# Designing a nanobody against the Doc toxin

An aspartate on a helix, with a leucine and an isoleucine nearby, marks this site on Doc (death on curing protein), a toxin from Gemmataceae.

Target sequence: MMSLPVILRSAADADIQAAYDEFEQAQAGLGNRFVARVREMLERIEAMPDMYGKVWQDVRAARLRKFRQVVYYVVFADRVEVLAVLHGSQDASVWQSRA

Starting nanobody: EVQLVESGGGVVQPGGSLRLSCAASGFTLSKYSMSWVRQAPGKGPEWVSSITGFLGLTYYADSVKGRFTISRDNSKNTLYLQMNSLRPEDTALYYCAREREGGPIVYDKSSQGTLVTVSS

The two are predicted to dock like this:
């Protein structure tokens, strides 16, 4: 299995910032733990882009450890693009409109 | 009004270095993924490097990895591209671009460009 660079789209970066802010409002330091789980997941996806299954068309979903947020991404020939990082209960149309 | 103004281009010998700057106004640079793109004479645009807004993750085209470094100074709302070990094939018009939110990666604002010429 070949690793691929992981590109974080602006909308996905904004998702991460919004979740970080919410977590920090709930508890100081929780946002930092959330970001650590995101970074770990991006590394796993980079190393093994096909590890997580498709959930809609070519979009794959990987749920973070210890959090409800899901990383939604697409694998291209030369890269992975992360479309969204959203709570798993959120309406699928939000990340589907980014595909 | 959203503006991106770049500077720092010029003529340099092979093996030399240049630092490009891209000053942003009308928006907060760190809320967007930003890219450097280049266009050699007679060719289409080629993506060079990107930095994400919140996480600050950096990405590079294979052709520039290890030689170019993207960075930003949020206090000056300015994006940078440090170009080392320049080669003749790096000759191009370089411009910075802001990524449009949502959908496939495309840019909604770009600068006019600054010419980099690498020749002896």
């Amino acid at each position: 299995m070949m690793s691929l660079p992981v590109i974080l789209r602006s909308a996905a970066d904004a998702d991460i910032q919004a979740a970080y802010d919410e977590f920090e409002q709930a508890q100081a330091g929780l946002g930092n733990r959330f970001v650590a789980r995101v970074r770990e997941m991006l590394e796993r996806i980079e190393a093994m882009p096909d590890m997580y299954g498709k959930v809609w068309q070519d979009v794959r979903a990987a749920r973070l450890r210890k959090f409800r947020q899901v990383v939604y991404y697409v694998v291209f020939a030369d890269r992975v693009e992360v479309l969204a990082v959203l709570h798993g209960s959120q309406d699928a149309s939000v990340w589907q409109s980014r595909a | 009004e959203v503006q991106l103004v770049e500077s720092g281009g010029g003529v340099v010998q092979p093996g030399g270095s240049l630092r490009l700057s891209c000053a942003a106004s009308g928006f907060t640079l760190s809320k967007y993924s930003m890219s450097w793109v280049r266009q050699a004479p007679g060719k289409g645009p080629e993506w060079v490097s990107s930095i994400t807004g919140f996480l600050g993750l950096t990405y590079y085209a294979d052709s520039v990895k290890g030689r170019f470094t993207i960075s930003r100074d949020n206090s000056k709302n300015t994006l940078y591209l440090q170009m080392n070990s320049l080669r003749p094939e790096d000759t191009a018009l370089y411009y910075c671009a802001r990524e449009r939110e949502g959908g496939p990666i495309v840019y909604d604002k770009s600068s006019q460009g600054t010419l980099v010429t690498v020749s002896s």

All structures and outcomes here are computed predictions that no experiment has checked. Numbering runs sequentially along each chain, without an antibody scheme.

At the start, the backbone of binder Gly53, Phe54 and Leu55 hydrogen-bonds to that aspartate, target Asp13. Binder Tyr59 lies along the target strand from Val6 to Leu8. Each variant makes swaps in the nanobody and is compared with the best design so far, which changes only when a variant ranks higher.

1. What does Phe54Tyr + Gly102Met + Gly103Tyr do, given that Phe54 rests against target Ile16, Gln17, Tyr20 and Val35 while the glycines graze target Ala11 and Arg9? Predicted binding is greatly reduced, and no reliable pose emerges. The added hydroxyl may suit this largely nonpolar patch poorly, or the glycine loop may not tolerate the bulk.

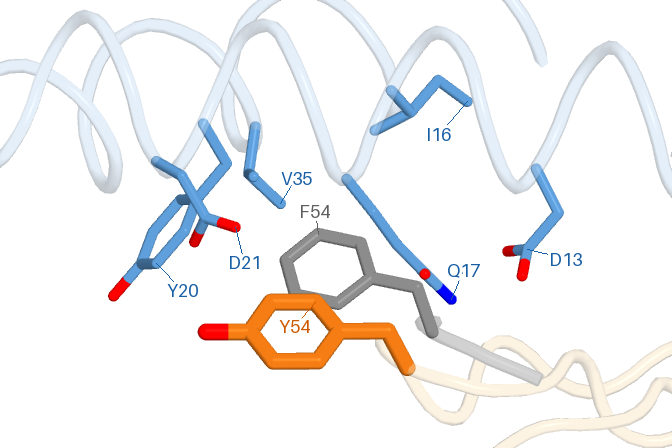
Phe54Tyr is shown with the old side chain gray, the new one orange, and target residues including Ile16, Tyr20 and Val35 blue. These views use one predicted model apiece and draw its polar contacts as dashes; a bond that most other predictions lack is treated as absent in the text.

2. Binder Ser33 brushes target Leu8 and Ser10, and binder Ile105 lies against target Arg9 and Glu81; how does Ser33Asp + Ile105Thr fare? It ranks far lower and cannot be placed with confidence. A carboxylate near target Asp13 may be repelled, and threonine offers less nonpolar surface.

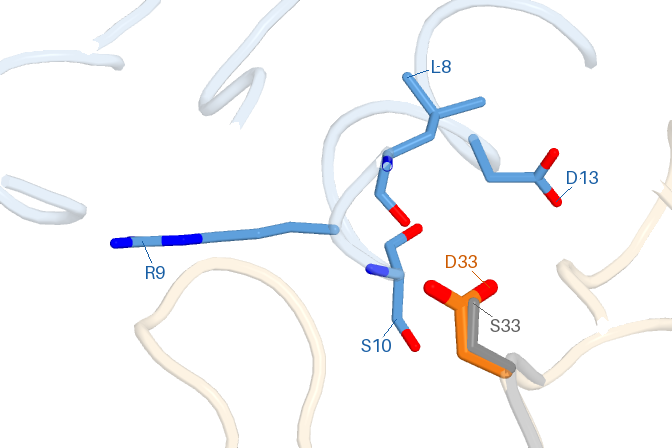
Ser33Asp is overlaid on the earlier pose beside target Leu8, Ser10 and Asp13.

3. What follows from Ser33Thr + Phe54Tyr, which alters the same serine and the ring against target Ile16 and Tyr20? The pair is expected to reduce affinity sharply, leaving the pose uncertain. Phe54Tyr, shared with variant 1, is the natural suspect, although neither variant isolates it.

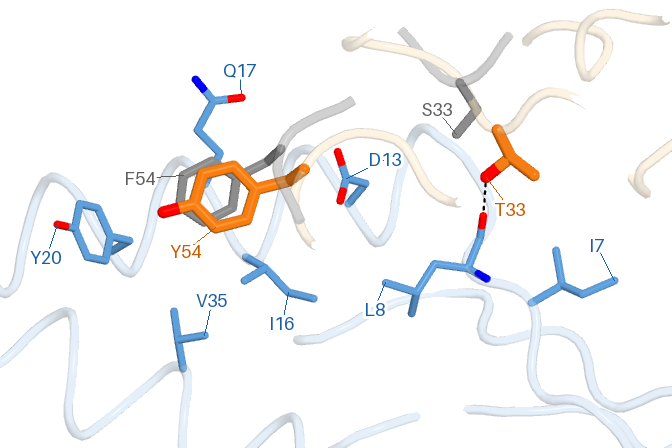
Ser33Thr + Phe54Tyr appears with target Leu8, Asp13, Ile16 and Tyr20.

4. Binder Glu101 has no stable contact, and binder Pro104 only skims target Arg9 and Arg98; what about Glu101Ala + Pro104Phe? Predicted binding is improved, and both swaps are kept. Ala101 forms a backbone-to-backbone hydrogen bond with target Ala11, while Phe104 meets target Ile7. New hydrophobic packing, a better-seated loop, or both could be responsible.

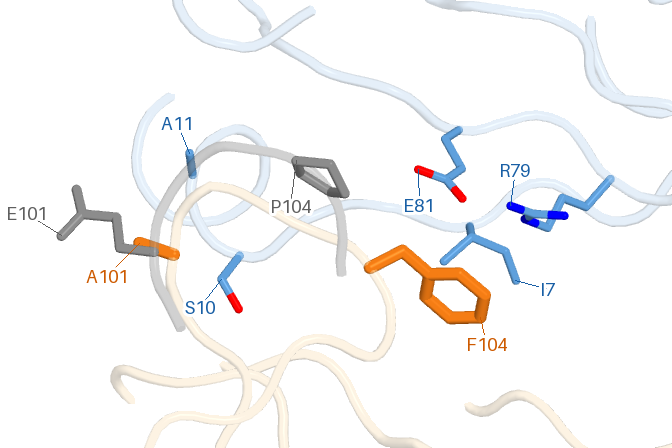
Glu101Ala + Pro104Phe is shown near target Ile7, Ala11 and Glu81, with the old binder laid onto the new pose.

5. How does Thr52Asn + Arg100Lys compare, when Thr52 sits against target Leu8 and Asp13 and Arg100 hardly reaches target Ser10? It ranks higher and becomes the best design so far. Asn52 keeps the packing and adds a hydrogen bond to the backbone of target Leu8, whereas Lys100 stays marginal. The amide plausibly suits this strand edge, though the swaps are not separated.

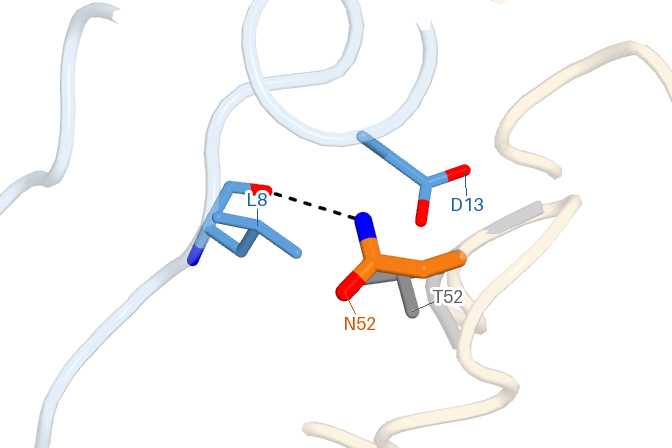
Thr52Asn sits beside target Leu8 and Asp13.

6. Binder Asn52 now bonds to target Leu8, Gly103 bonds through its backbone to target Ser10, and Phe104 leans on target Glu81; what does Asn52Thr + Gly103Phe + Phe104Pro bring? It is predicted to be deleterious. Both bonds go and Pro104 makes no lasting contact. These losses apparently outweigh Phe103 meeting target Arg9 and a bond from binder Tyr59 to target Val6.

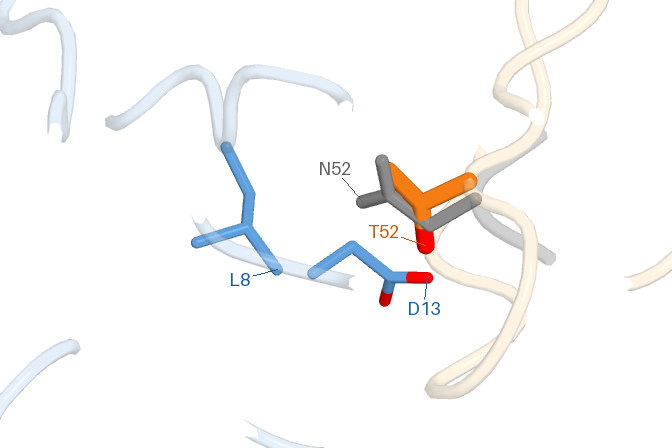
Asn52Thr is drawn with target Leu8 and Asp13.

7. With binder Phe54 on the target's helices, Leu57 against target Leu8 and Gly102 grazing target Ser10 and Ala11, where does Phe54Tyr + Leu57Asp + Gly102Met rank? It ranks far lower, without a dependable pose. Two swaps repeat variant 1, and the third puts a charge beside a leucine, probably at a cost in desolvation.

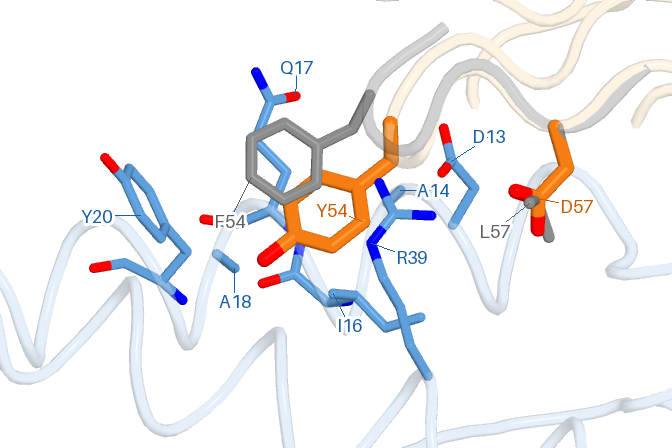
Phe54Tyr + Leu57Asp is overlaid on the earlier pose near target Asp13, Ile16, Tyr20 and Arg39.

8. What happens when Asn52Trp + Phe104Glu replaces the amide bonded to target Leu8 and the ring on target Glu81? Predicted binding is greatly reduced. Trp52 still bonds to target Leu8 and touches Ser10 and Asp13, but binder Gly53 loses its bond to Asp13 and Glu104 finds no steady partner. The indole may crowd its loop, and target Glu81 may repel the new acid.

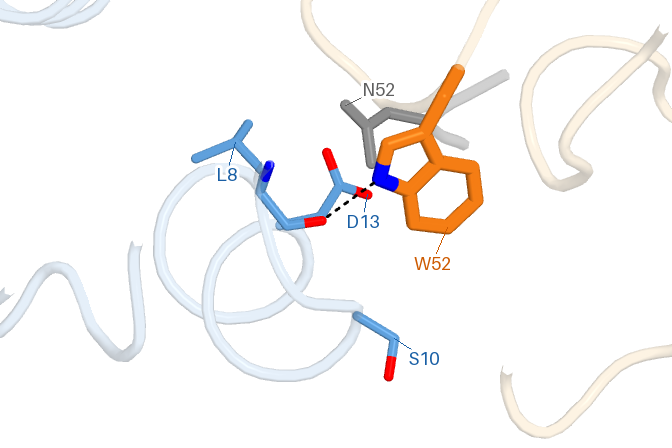
Asn52Trp appears among target Leu8, Ser10 and Asp13.

9. Binder Lys31 just reaches target Gln17, and binder Leu55 nestles against target Leu8 and Ile16; what is the effect of Lys31Ser + Leu55Tyr? It is expected to reduce affinity substantially. Ser31 remains peripheral, while Tyr55 adds packing with target Val38, Arg39 and Leu42. However, its backbone bond to Arg39 is gone and binder Leu57 leaves target Leu8, suggesting that the bulky ring displaces its neighbors.

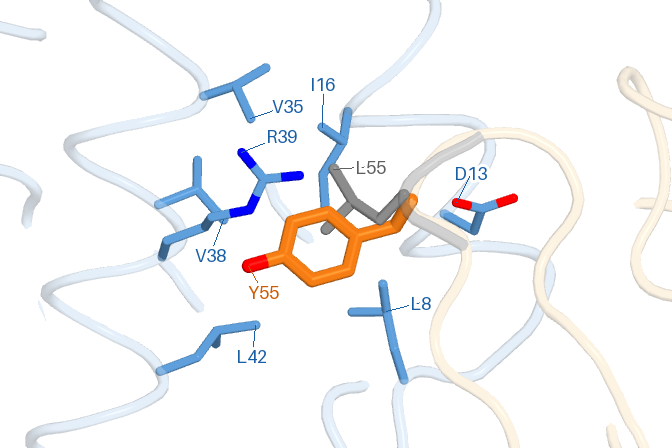
Leu55Tyr is shown with target Leu8, Ile16, Val38, Arg39 and Leu42.

10. How does Leu55Phe + Tyr59Gln fare, changing that same leucine and a tyrosine that covers target Ile7 and bonds to the backbone of target Leu8? It is predicted to be strongly deleterious, and no trustworthy pose results. A rigid ring may again fit badly at position 55, and glutamine probably cannot replace the tyrosine's packing.

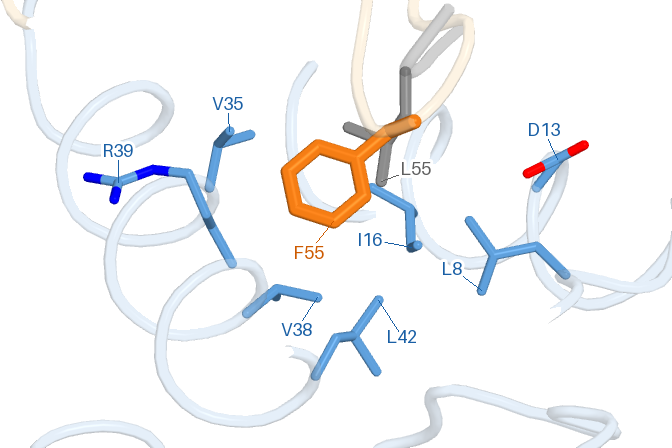
Leu55Phe is drawn near target Leu8, Ile16, Val35 and Arg39.

11. Binder Gly53 and Leu55 bond through their backbones to target Asp13, as Gly103 does to target Ser10; what comes of Gly53Phe + Leu55Lys + Gly103Asp? The variant ranks far lower, with its placement unresolved. Position 53 may lack room for a ring, and lysine would bring charge toward target Leu8 and Ile16, but any of the three swaps could contribute.

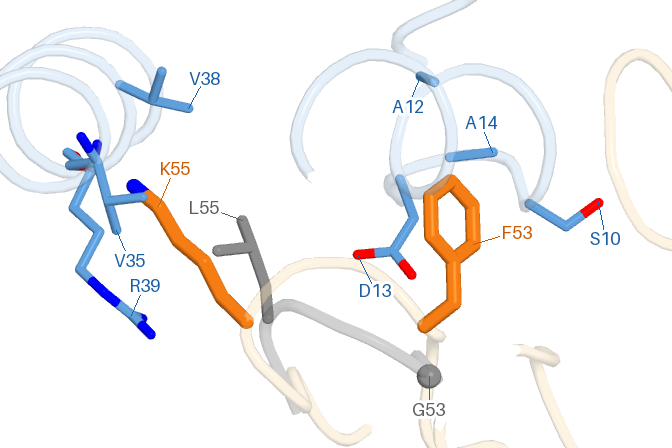
Gly53Phe + Leu55Lys is overlaid on the earlier pose near target Asp13, Val35 and Arg39.

12. What does Glu99Asn do alone, at a position that now only brushes target Ser10? It is expected to enhance affinity and is carried forward. Asn99 is just as marginal, but binder Ala101 regains its bond to target Ala11, Gly102 bonds to target Arg9, and Phe104 reaches target Arg79. Meanwhile, binder Phe54 loses target Val35 and Leu55 loses its bond to target Arg39. The shorter, neutral side chain probably acts indirectly, by resettling its loop.

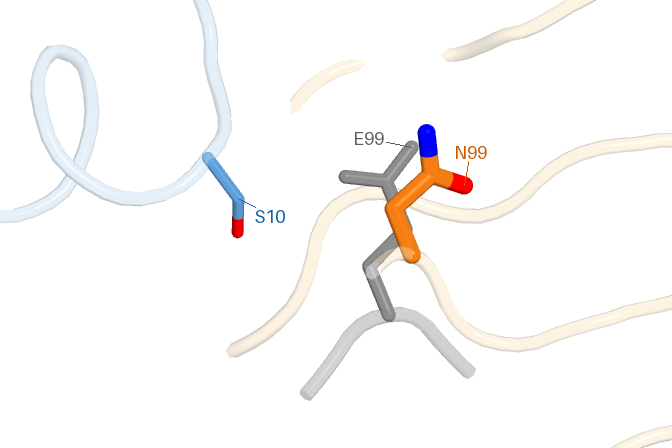
Glu99Asn sits next to target Ser10.

13. Binder Gly103 now skims target Arg9 and Ser10, and binder Ile105 has no lasting contact; what about Gly103Tyr + Ile105Gly? Predicted binding is reduced. Tyr103 only grazes target Ser10, Gly105 stays detached, and binder Leu55 recovers its bond to target Arg39. The contacts do not explain the decline.

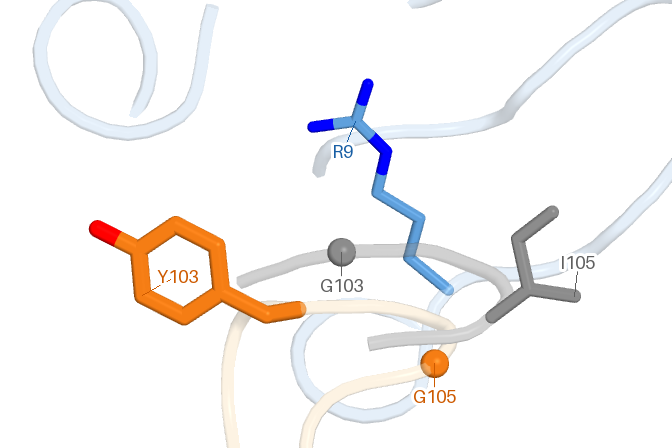
Gly103Tyr + Ile105Gly is shown with target Arg9.

14. Where does Asn99Asp + Gly102Asn + Phe104Tyr rank, given that Asn99 brushes target Ser10, Gly102 bonds to target Arg9, and Phe104 lies on target Ile7, Arg79 and Glu81? It ranks lower. Asp99 settles against target Ser10 and binder Phe54 regains target Val35, but Asn102 loses the bond and Tyr104 trades the three partners for target Arg9. The loop seems to shift to a poorer seat.

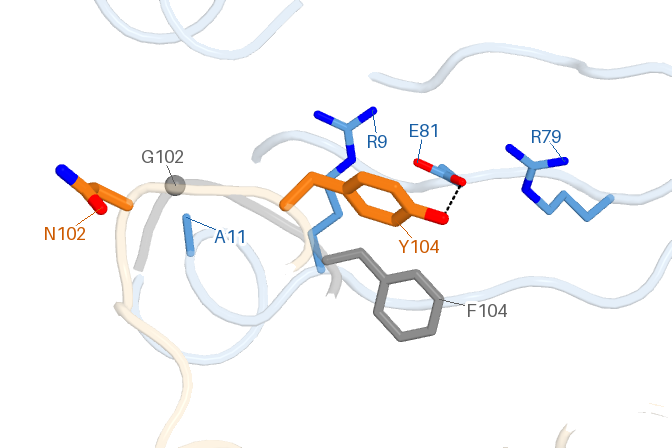
Gly102Asn + Phe104Tyr appears near target Arg9, Ala11, Arg79 and Glu81, with the old binder laid onto the new pose.

15. Binder Asn52 and Ala101 bond to the target backbone at Leu8 and Ala11, respectively; what follows from Asn52Glu + Ala101Ser? Predicted binding is greatly reduced, and the model finds no convincing pose. Repulsion between Glu52 and target Asp13 is a likely cause, though the serine may share in it.

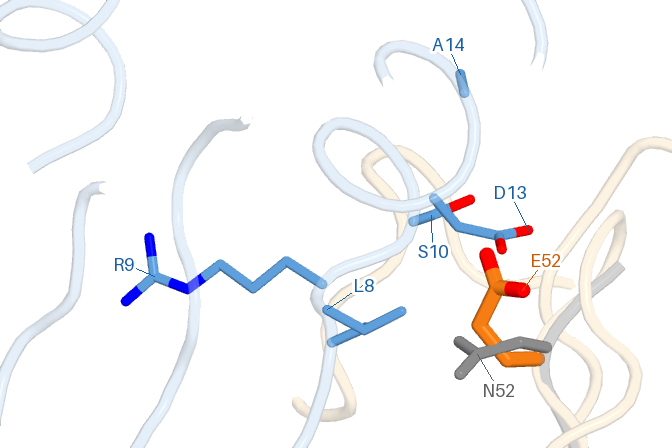
Asn52Glu is overlaid on the earlier pose beside target Leu8 and Asp13.

16. What does Tyr32Val + Leu55Met + Gly56Glu do, when Tyr32 grazes target Ser10, Leu55 rests on target Leu8 and Ile16, and Gly56 has no stable contact? It is predicted to be beneficial, and all three swaps are kept. Met55 retains leucine's contacts and adds target Val35 and Arg39, while binder Phe54 also returns to Val35. Val32 and Glu56 gain no contacts. Flexible methionine may fill space that rings fit poorly, although its effect is not isolated.

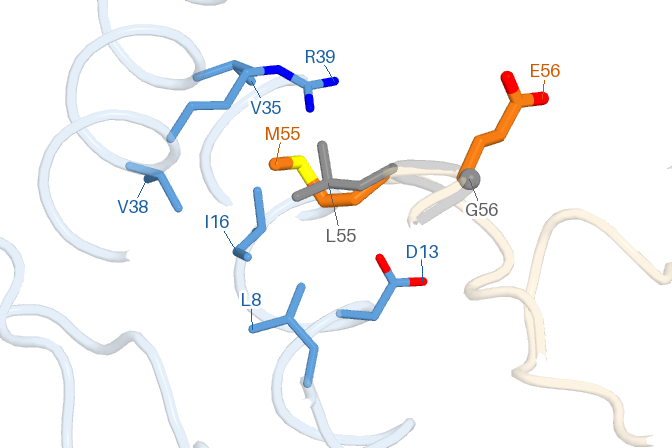
Leu55Met + Gly56Glu is drawn with target Leu8, Ile16, Val35 and Arg39.

Variant 16 is the best design overall and ranks far higher than the start. It carries Tyr32Val + Thr52Asn + Leu55Met + Gly56Glu + Glu99Asn + Arg100Lys + Glu101Ala + Pro104Phe, and its interface is predicted with confidence.

Final nanobody: EVQLVESGGGVVQPGGSLRLSCAASGFTLSKVSMSWVRQAPGKGPEWVSSINGFMELTYYADSVKGRFTISRDNSKNTLYLQMNSLRPEDTALYYCARNKAGGFIVYDKSSQGTLVTVSS

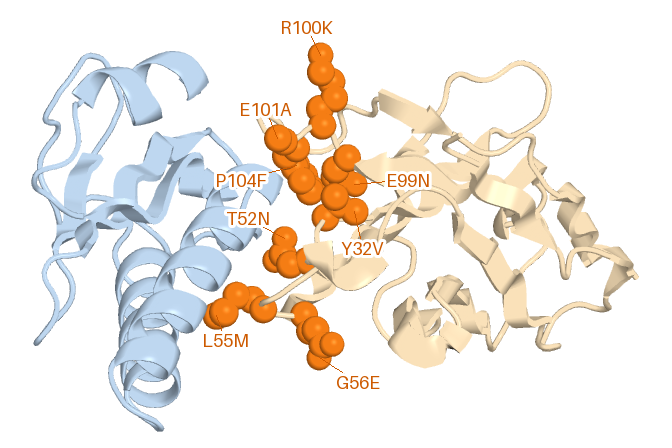
The whole complex shows the target in pale blue, the binder in pale orange, and side chains that differ from the start as orange spheres.

The predictions favor a binder whose backbone at positions 53 to 55 holds target Asp13, with glycine at 53, phenylalanine at 54 and a flexible nonpolar side chain at 55. Along target Ile7 and Leu8, they favor a small amide at binder position 52, leucine at 57 and tyrosine at 59. In the binder's other contact loop, they favor asparagine at 99, small residues at 101 to 103 that let the backbone approach target Arg9 and Ala11, and phenylalanine at 104 against target Ile7, Arg79 and Glu81.

They disfavor acids at binder positions 33, 52, 57 and 104, aromatic rings at 52, 53, 55 and 103, tyrosine at 54 and lysine at 55. Each of these warnings comes from combined swaps, so the repeated ones, such as tyrosine at 54 and rings at 55, deserve the most weight.